# A minibinder against tagatose 1,6-diphosphate aldolase

We began with a 63-residue minibinder that laid a strand and a helix against tagatose 1,6-diphosphate aldolase from Bacilli. Every structure and binding effect here came from a predictive model, not from a laboratory experiment.

The target sequence, possibly only part of the enzyme: MLVFEELTQFSSSILLDPEFGLPASRARDEQCGLLWAYEKTGYDTRSTSRLPDCLVEWSVKQLKEAGADAIKFLLYYDVDGDQYVNLQKHAYIEGLGSECQAEGLPFFLEILSYDETIEDNASVEFAKVKPRKVNEAMKVFSDERFGVDVLKVELPVNMNFVEDFGTGEVVYTKEEAVEYFRQQEASTHLPYI

The starting design: DDSDLYYARLPDGRWFVVLSKDDTIYFYVDGVLYVITPDGVREEKTDIDPFEVLLELARLQQR

This is the structural model for those sequences.
């Protein structure tokens, strides 16, 4: 019974983009928590660095004043990527998390994995590195310095390449897939979805 | 055909997985699998590794 209500709470949260979401937030303030997307609509995913792209005219304080109950940010991250690119991403997330903490707003970080040298995340090549990309990124952003309250993450495997799940090449046995799920759970002390 | 698979760890530490497929919801938490249909709720206790339950539900989703 209670678990069903908890699931409904997570699924009833509304993701809002400040450029498009303000009218919806006012219509739903009484029924759902407001979750504001801090990243720009149309985030350029074609850049190999995929640097953070935020709403330059909005601070977390302004979003709180506009009625936000939480802040969400989507970060593309390659744990094995260029050191300088990753330093910029770390500094940005730390700053955003610090602002959320100062304003008393929960900080939801969504991490989407990629590899700088692999263009197609649906490929066999990416499937081979995906477990490391996902699980190690969860470890990185669980550090208290980032102020993250909840992680939103990917499956650590591409199910199409799990033994008996797809019609082509097998990258993971069923036992390996289970172990990657267990490693994901062990990668963070934070709540995640 | 609409089907959704979710899994999460809640702030209280409980881990769960939910599959919604057709008229049936499969809900796993704390060693119990609930199967919810328009006709009622059935529950089964299980010692199966929670992460194997996730894999099995992911397989069921693909059928």
């Amino acid at each position: 019974m209670l678990v069903f209500e908890e699931l409904t709470q997570f699924s009833s949260s509304i993701l809002l983009d400040p450029e498009f979401g303000l009218p919806a937030s006012r219509a739903r303030d009484e029924q759902c928590g407001l979750l504001w997307a801090y990243e720009k609509t149309g985030y350029d995913t074609r850049s190999t660095s995929r640097l953070p792209d935020c709403l330059v005219e909005w601070s977390v304080k302004q979003l709180k004043e506009a009625g936000a109950d939480a802040i969400k940010f989507l970060l593309y991250y390659d744990v094995d990527g260029d050191q300088y690119v990753n330093l910029q991403k770390h500094a940005y997330i730390e700053g955003l998390g610090s602002e959320c903490q100062a304003e008393g707003l929960p900080f939801f970080l969504e991490i989407l994995s990629y590899d700088e040298t692999i263009e197609d995340n649906a490929s066999v090549e990416f499937a081979k590195v995906k477990p490391r990309k996902v699980n190690e990124a969860m470890k990185v952003f669980s550090d208290e310095r980032f102020g993250v309250d909840v992680l939103k993450v990917e499956l650590p495997v591409n199910m199409n390449f799990v033994e008996d799940f797809g019609t082509g090449e097998v990258v993971y046995t069923k036992e390996e897939a289970v172990e990657y799920f267990r490693q994901q759970e062990a990668s963070t002390h934070l709540p995640y979805i | 055909d609409d089907s959704d698979l979710y899994y999460a760890r809640l702030p209280d530490g409980r881990w769960f997985v939910v599959l919604s497929k057709d008229d049936t919801i499969y809900f796993y938490v704390d060693g119990v699998l609930y199967v919810i249909t328009p006709d009622g709720v059935r529950e089964e206790k299980t010692d199966i590794d929670p992460f194997e339950v996730l894999l099995e539900l992911a397989r069921l989703q693909q059928r």

The binder's first strand ran beside the target loop spanning Thr188 to Ile193. The binder's helix lay across a target helix carrying Lys174, Val178 and Phe181, and reached Phe165 in a neighboring target loop. Off to one side, the binder's sheet met the target's N-terminal residues. At each step, we compared a variant with the best sequence so far, our working design.

## The first strand and its surroundings

The first step paired R14P with Q62R, and our calculations indicated that this strongly disfavored complex formation. Binder Arg14 had formed a salt bridge with target Glu6, while binder Gln62 had rested against target Phe165. The variant could not be placed reliably. Proline may have disrupted the second strand, but we could not separate the two substitutions.

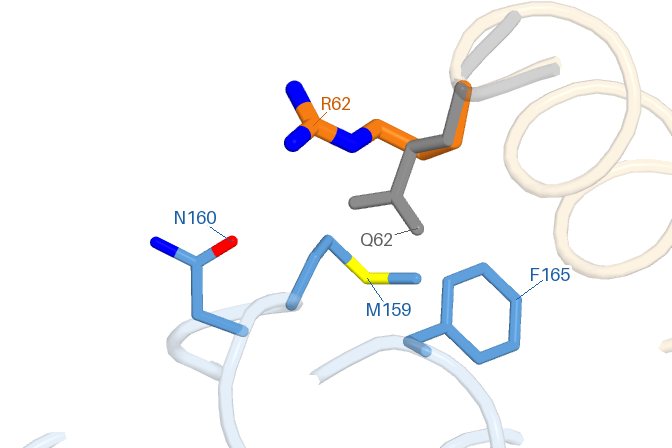
Q62R overlaid on the earlier pose, with the old side chain gray, the new one orange, and target Met159, Asn160 and Phe165 blue. Each close-up shows one of several predicted models, with close polar atoms joined by dashes; the description keeps to bonds found in a majority of the models.

For R9L, the call was that predicted binding went sharply down. Binder Arg9 had made a salt bridge with target Glu185 and hydrogen bonds to the target backbone at Glu185, Thr188, His189 and Leu190. A leucine side chain can do neither, which probably explained why no convincing pose remained.

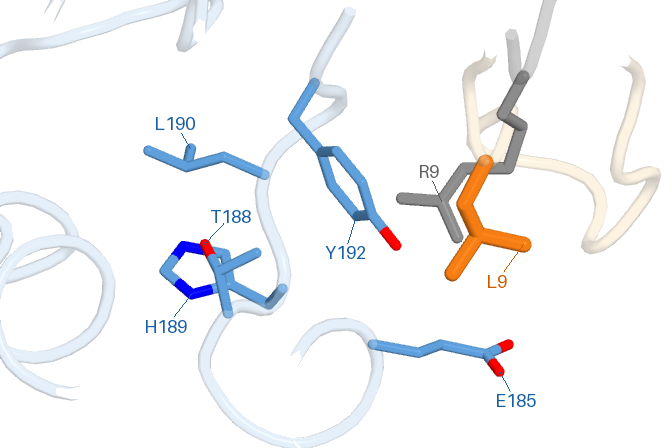
R9L beside target Glu185, Thr188, His189, Leu190 and Tyr192.

In the R9K variant, the binder's modelled hold on the target was stronger. Lysine kept the salt bridge, the hydrogen bonds to the backbone of target Glu185 and Thr188, and the main-chain pairing with target Tyr192, but gave up target His189 and Leu190. The pose shifted: binder Glu52 left target Val178, while binder Ala58 packed against target Phe165 and binder Gln62 hydrogen-bonded to its backbone. That reseating may have supplied the gain. R9K entered the working design.

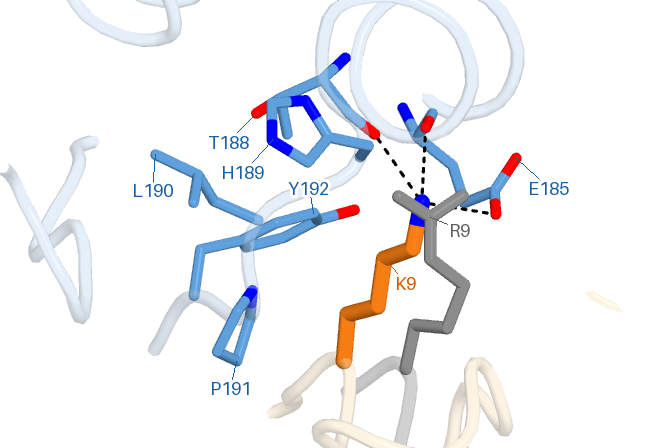
R9K beside target Glu185 and the loop from Thr188 to Tyr192.

Next came Y6L with K9W, which we calculated to make the complex much less favorable. Binder Tyr6 had no lasting target contact, whereas binder Lys9 had tied target Glu185 to the adjoining loop. No dependable pose emerged. Losing the positive charge again was a plausible cause, although Y6L might have contributed.

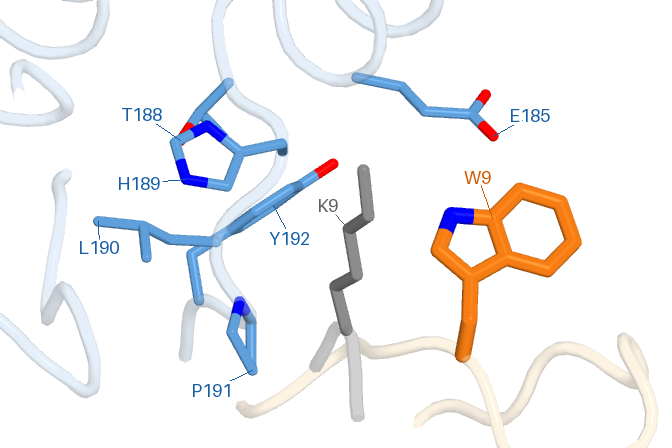
K9W with target Glu185, Thr188, Pro191 and Tyr192.

## Around the sheet and the start of the helix

The prediction for L54I was a steep fall in binding. Leu54, on the binder's helix, had leaned against target Phe181, and with isoleucine the binder found no clear placement. Isoleucine is just as hydrophobic but branches closer to the backbone, so shape seemed to matter here.

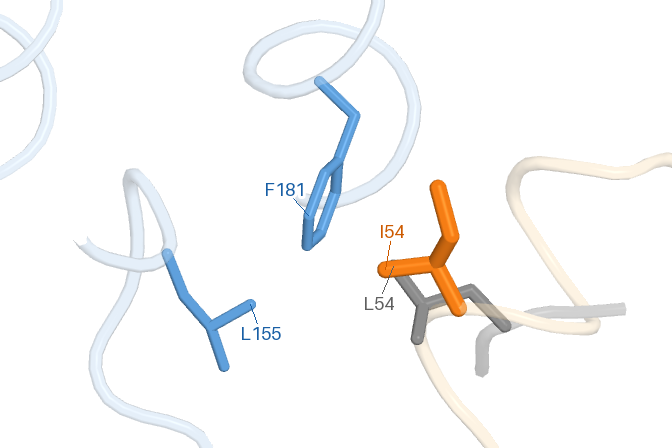
L54I near target Leu155 and Phe181.

With L10Y, the binder's predicted grip was weaker. Binder Leu10 had packed against target Leu7, but tyrosine only grazed target Leu15, Leu16, Asp17 and Pro191. The pose moved, bringing binder Phe16 onto target Leu15, which apparently did not make up for the lost fit.

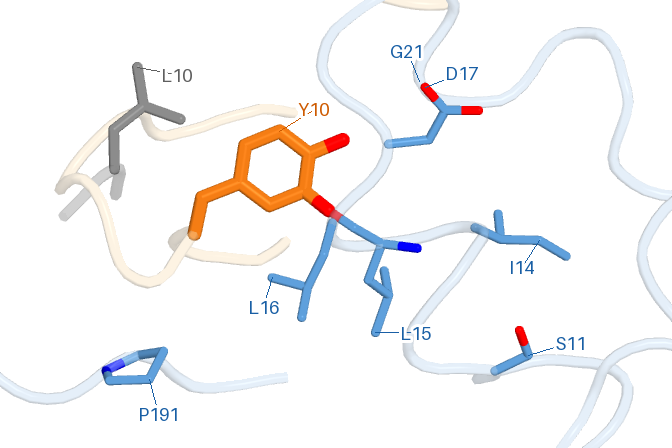
L10Y among target Leu15, Leu16, Asp17 and Pro191.

Our calculations indicated that L10F together with R14L heavily disfavored association. Both binder positions had faced target Leu7, Leu10 closely and Arg14 only lightly by now. The variant's placement was uncertain. An aromatic ring at position 10 may again have fitted poorly, but the second substitution left the blame unresolved.

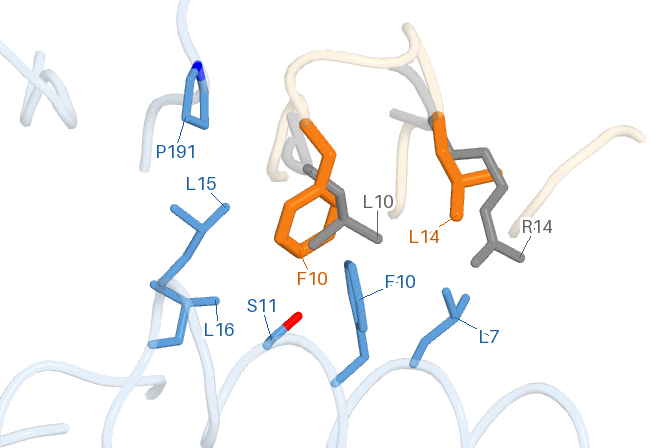
L10F and R14L overlaid on the earlier pose, near target Leu7, Phe10, Leu15 and Pro191.

For K9T with F27V, the call was that expected binding went far down. The binder adopted a different pose, in which Thr9 hydrogen-bonded to target Glu185 but lacked the salt bridge and the pairing with target Tyr192. Binder Phe27 had covered target Val3, Phe4 and Leu7, while valine merely brushed Leu7. Either shortened side chain could have been costly.

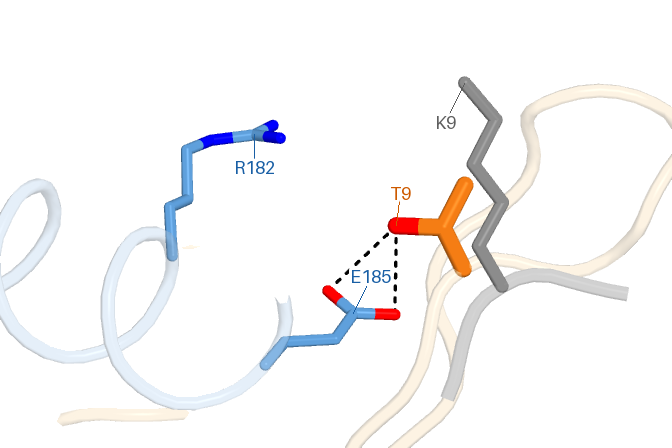
K9T near target Arg182 and Glu185, with the old binder overlaid on the new pose.

In the L54M variant, the computed hold was much weaker. Where binder Leu54 had met target Phe181, flexible methionine yielded no trustworthy arrangement. Taken with isoleucine, this suggested that leucine's particular shape was needed, whether for that contact or for the binder's own fold.

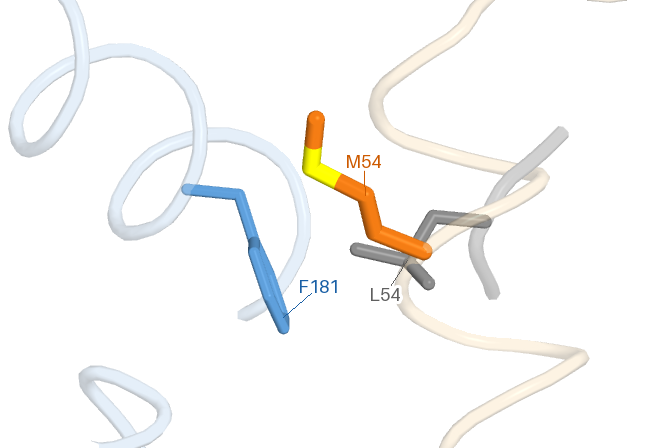
L54M next to target Phe181.

D49E, by our calculations, strongly disfavored complex formation. Asp49, in a binder loop, had formed a salt bridge with target Arg182. Glutamate preserved the charge, yet the binder no longer settled convincingly. Perhaps the extra methylene upset the geometry of the bridge or of the loop leading into the helix.

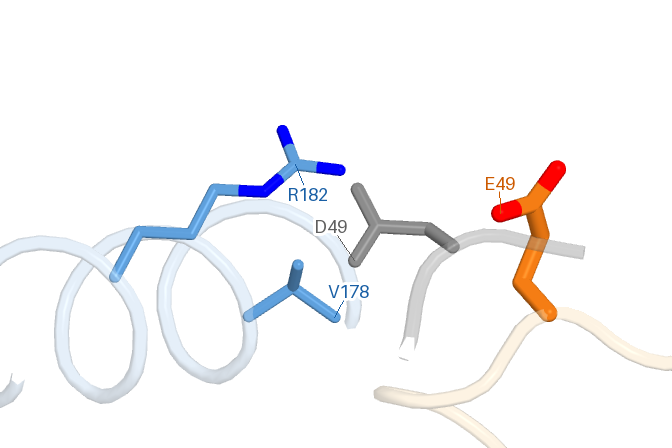
D49E near target Val178 and Arg182.

The forecast for A8Y with R14Y was a large drop in binding. Binder Ala8 had sat against target Ile193, and binder Arg14 had skimmed target Leu7. We had no reliable new pose to inspect. Tyrosine might have crowded the space that suited alanine, though this step did not isolate that effect.

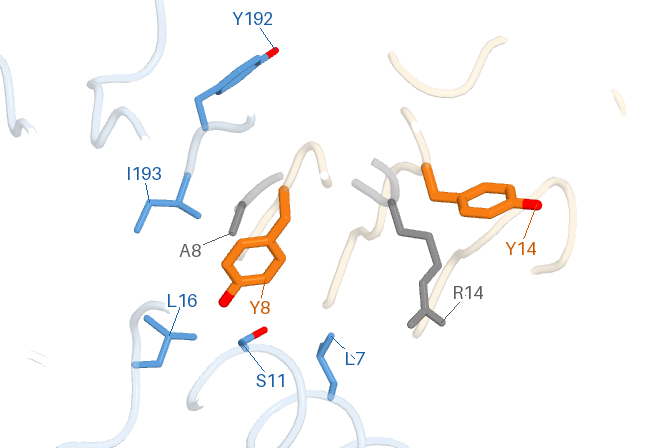
A8Y and R14Y with target Leu7, Ser11, Leu16, Tyr192 and Ile193.

With R14F alone, the modelled hold was weaker. Arginine's glancing touch on target Leu7 gave way to no stable contact. As the pose shifted, binder Ala58 and Gln62 also lost target Phe165, so a peripheral substitution seemed to act through the seating of the whole binder. The working design still carried only R9K.

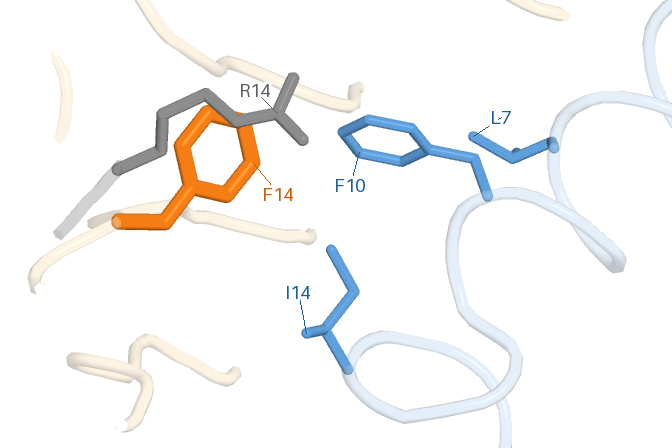
R14F near target Leu7, Phe10 and Ile14.

## Along the face of the helix

Our calculations indicated that L55Y favored complex formation. Binder Leu55 had touched target Phe165, Lys174, Val178 and Phe181, and tyrosine retained all but Phe181. Meanwhile, binder Glu52 and Glu56 gained salt bridges with target Lys174. The benefit may therefore have come partly from charge pairing around the ring. We carried L55Y forward.

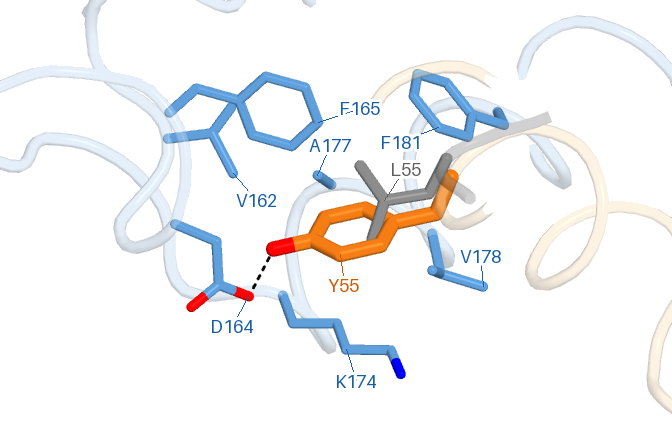
L55Y among target Phe165, Lys174, Val178 and Phe181.

For I25T with R59K, the call was that predicted binding went up. Binder position 25 lay against target Phe4 both before and after. Binder Lys59 kept arginine's contact with target Phe165 and added packing and a salt bridge with target Asp164. That bridge was a tempting explanation, but neither substitution was tested alone. Both joined the working design.

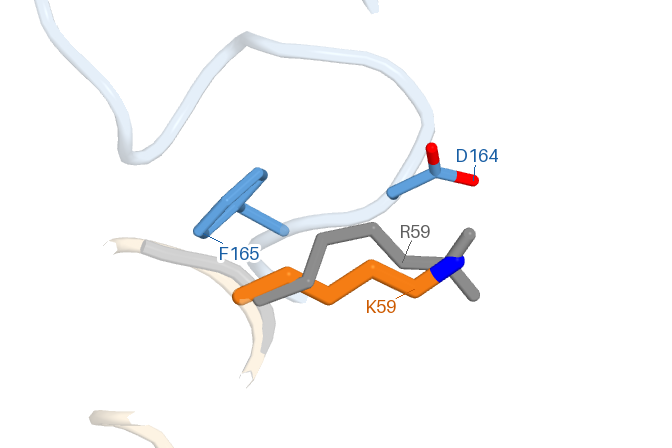
R59K beside target Asp164 and Phe165.

In the Y55L reversion, the binder's expected hold was about unchanged. By then, binder Tyr55 had also reached target Val162, Ala177 and Phe181 and hydrogen-bonded to target Asp164. Leucine covered less, and the salt bridges to target Lys174 disappeared. However, binder Tyr7 gained target Phe181, and binder Lys59 hydrogen-bonded to the backbone of target Asp164. These changes may have offset each other, suggesting that tyrosine's advantage depended on its neighbors. The working design kept Tyr55.

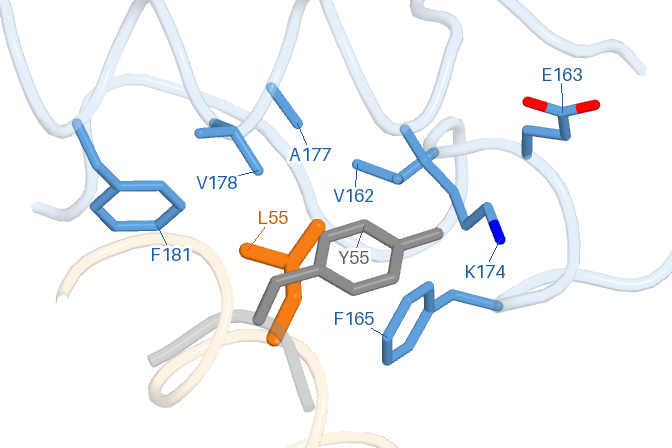
Y55L among target Val162, Phe165, Lys174, Val178 and Phe181.

We calculated that A58L made the complex more favorable. Binder Ala58 had reached only target Phe165, whereas leucine also met target Leu155, Met159 and Phe181, plausibly filling a hydrophobic hollow. Binder Tyr55 traded target Asp164 for a hydrogen bond to the backbone of target Glu163, and binder Leu10 lost a contact with target Phe10. A58L went into the working design.

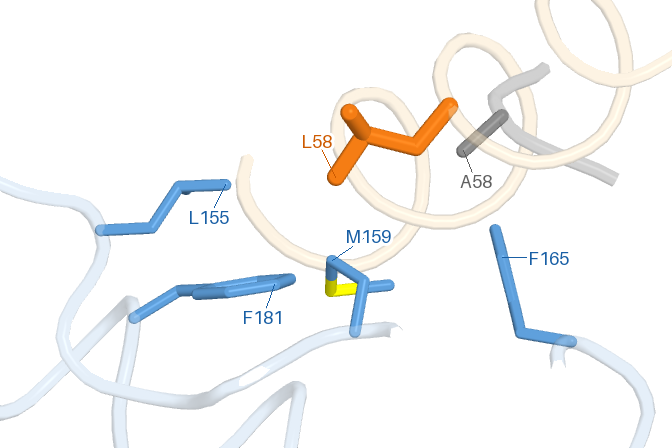
A58L among target Leu155, Met159, Phe165 and Phe181.

For F51H, predicted binding was essentially flat. Like phenylalanine, histidine lay against target Phe181, Arg182 and Glu185. It added a hydrogen bond to Glu185, but binder Lys9 lost its packing and salt bridge with that same residue. One polar interaction seemed to replace another, and we kept Phe51.

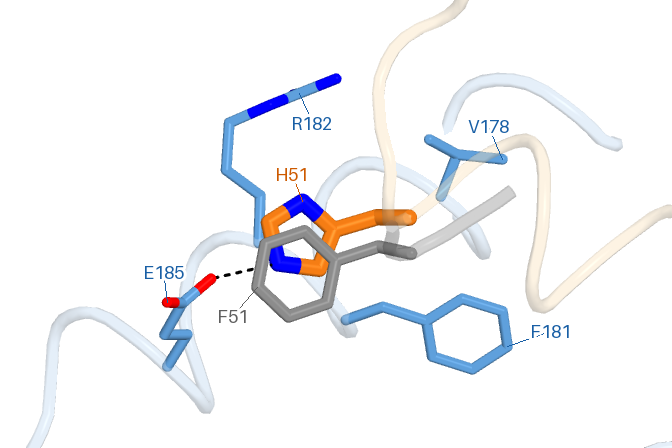
F51H beside target Val178, Phe181, Arg182 and Glu185.

## The interface as a whole

The best design combined R9K, I25T, L55Y, A58L and R59K. It was predicted to bind far better than the starting design, with a confidently modelled interface.

Its sequence: DDSDLYYAKLPDGRWFVVLSKDDTTYFYVDGVLYVITPDGVREEKTDIDPFEVLYELLKLQQR

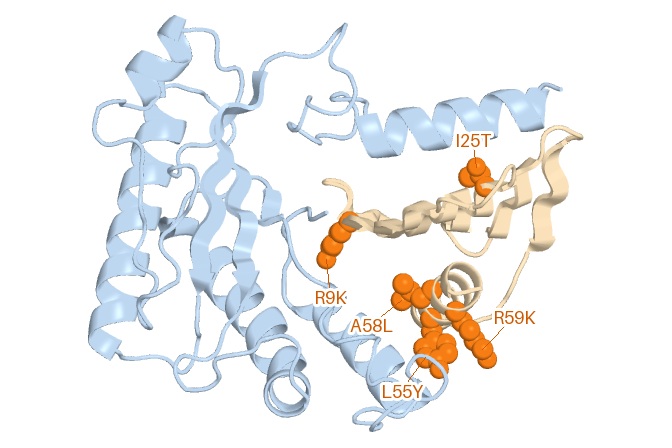
The final complex, with the target pale blue, the binder pale orange, and side chains that differ from the start as orange spheres.

So what did this target want? Along the binder's first strand, the predictions favored a long, positive side chain at position 9, lysine above arginine, to engage target Glu185 and the nearby backbone while the main chain paired with target Tyr192. Beside it, binder Tyr7 hydrogen-bonded to target Gln184, and the small binder Ala8 fitted against target Ile193.

On the binder's helix, they favored hydrophobic cover for target Phe165 and Phe181: a ring at 51, leucine at 54 and 58, and tyrosine or, in the later background, leucine at 55. Complementary charges bordered that patch, with binder Asp49 facing target Arg182, and binder Glu52 and Glu56 facing target Lys174. Binder Lys59 and Gln62 also rested on target Phe165, although the lysine's bridge to target Asp164 did not persist in the final model.

The predictions argued against uncharged residues at binder position 9 and aromatic rings at 10 or 14, with the caution that several were tried only in pairs. They also warned against assuming that similar residues were interchangeable: at binder Asp49 and Leu54, keeping the charge or the hydrophobicity was not enough, and the predictions favored the original shapes.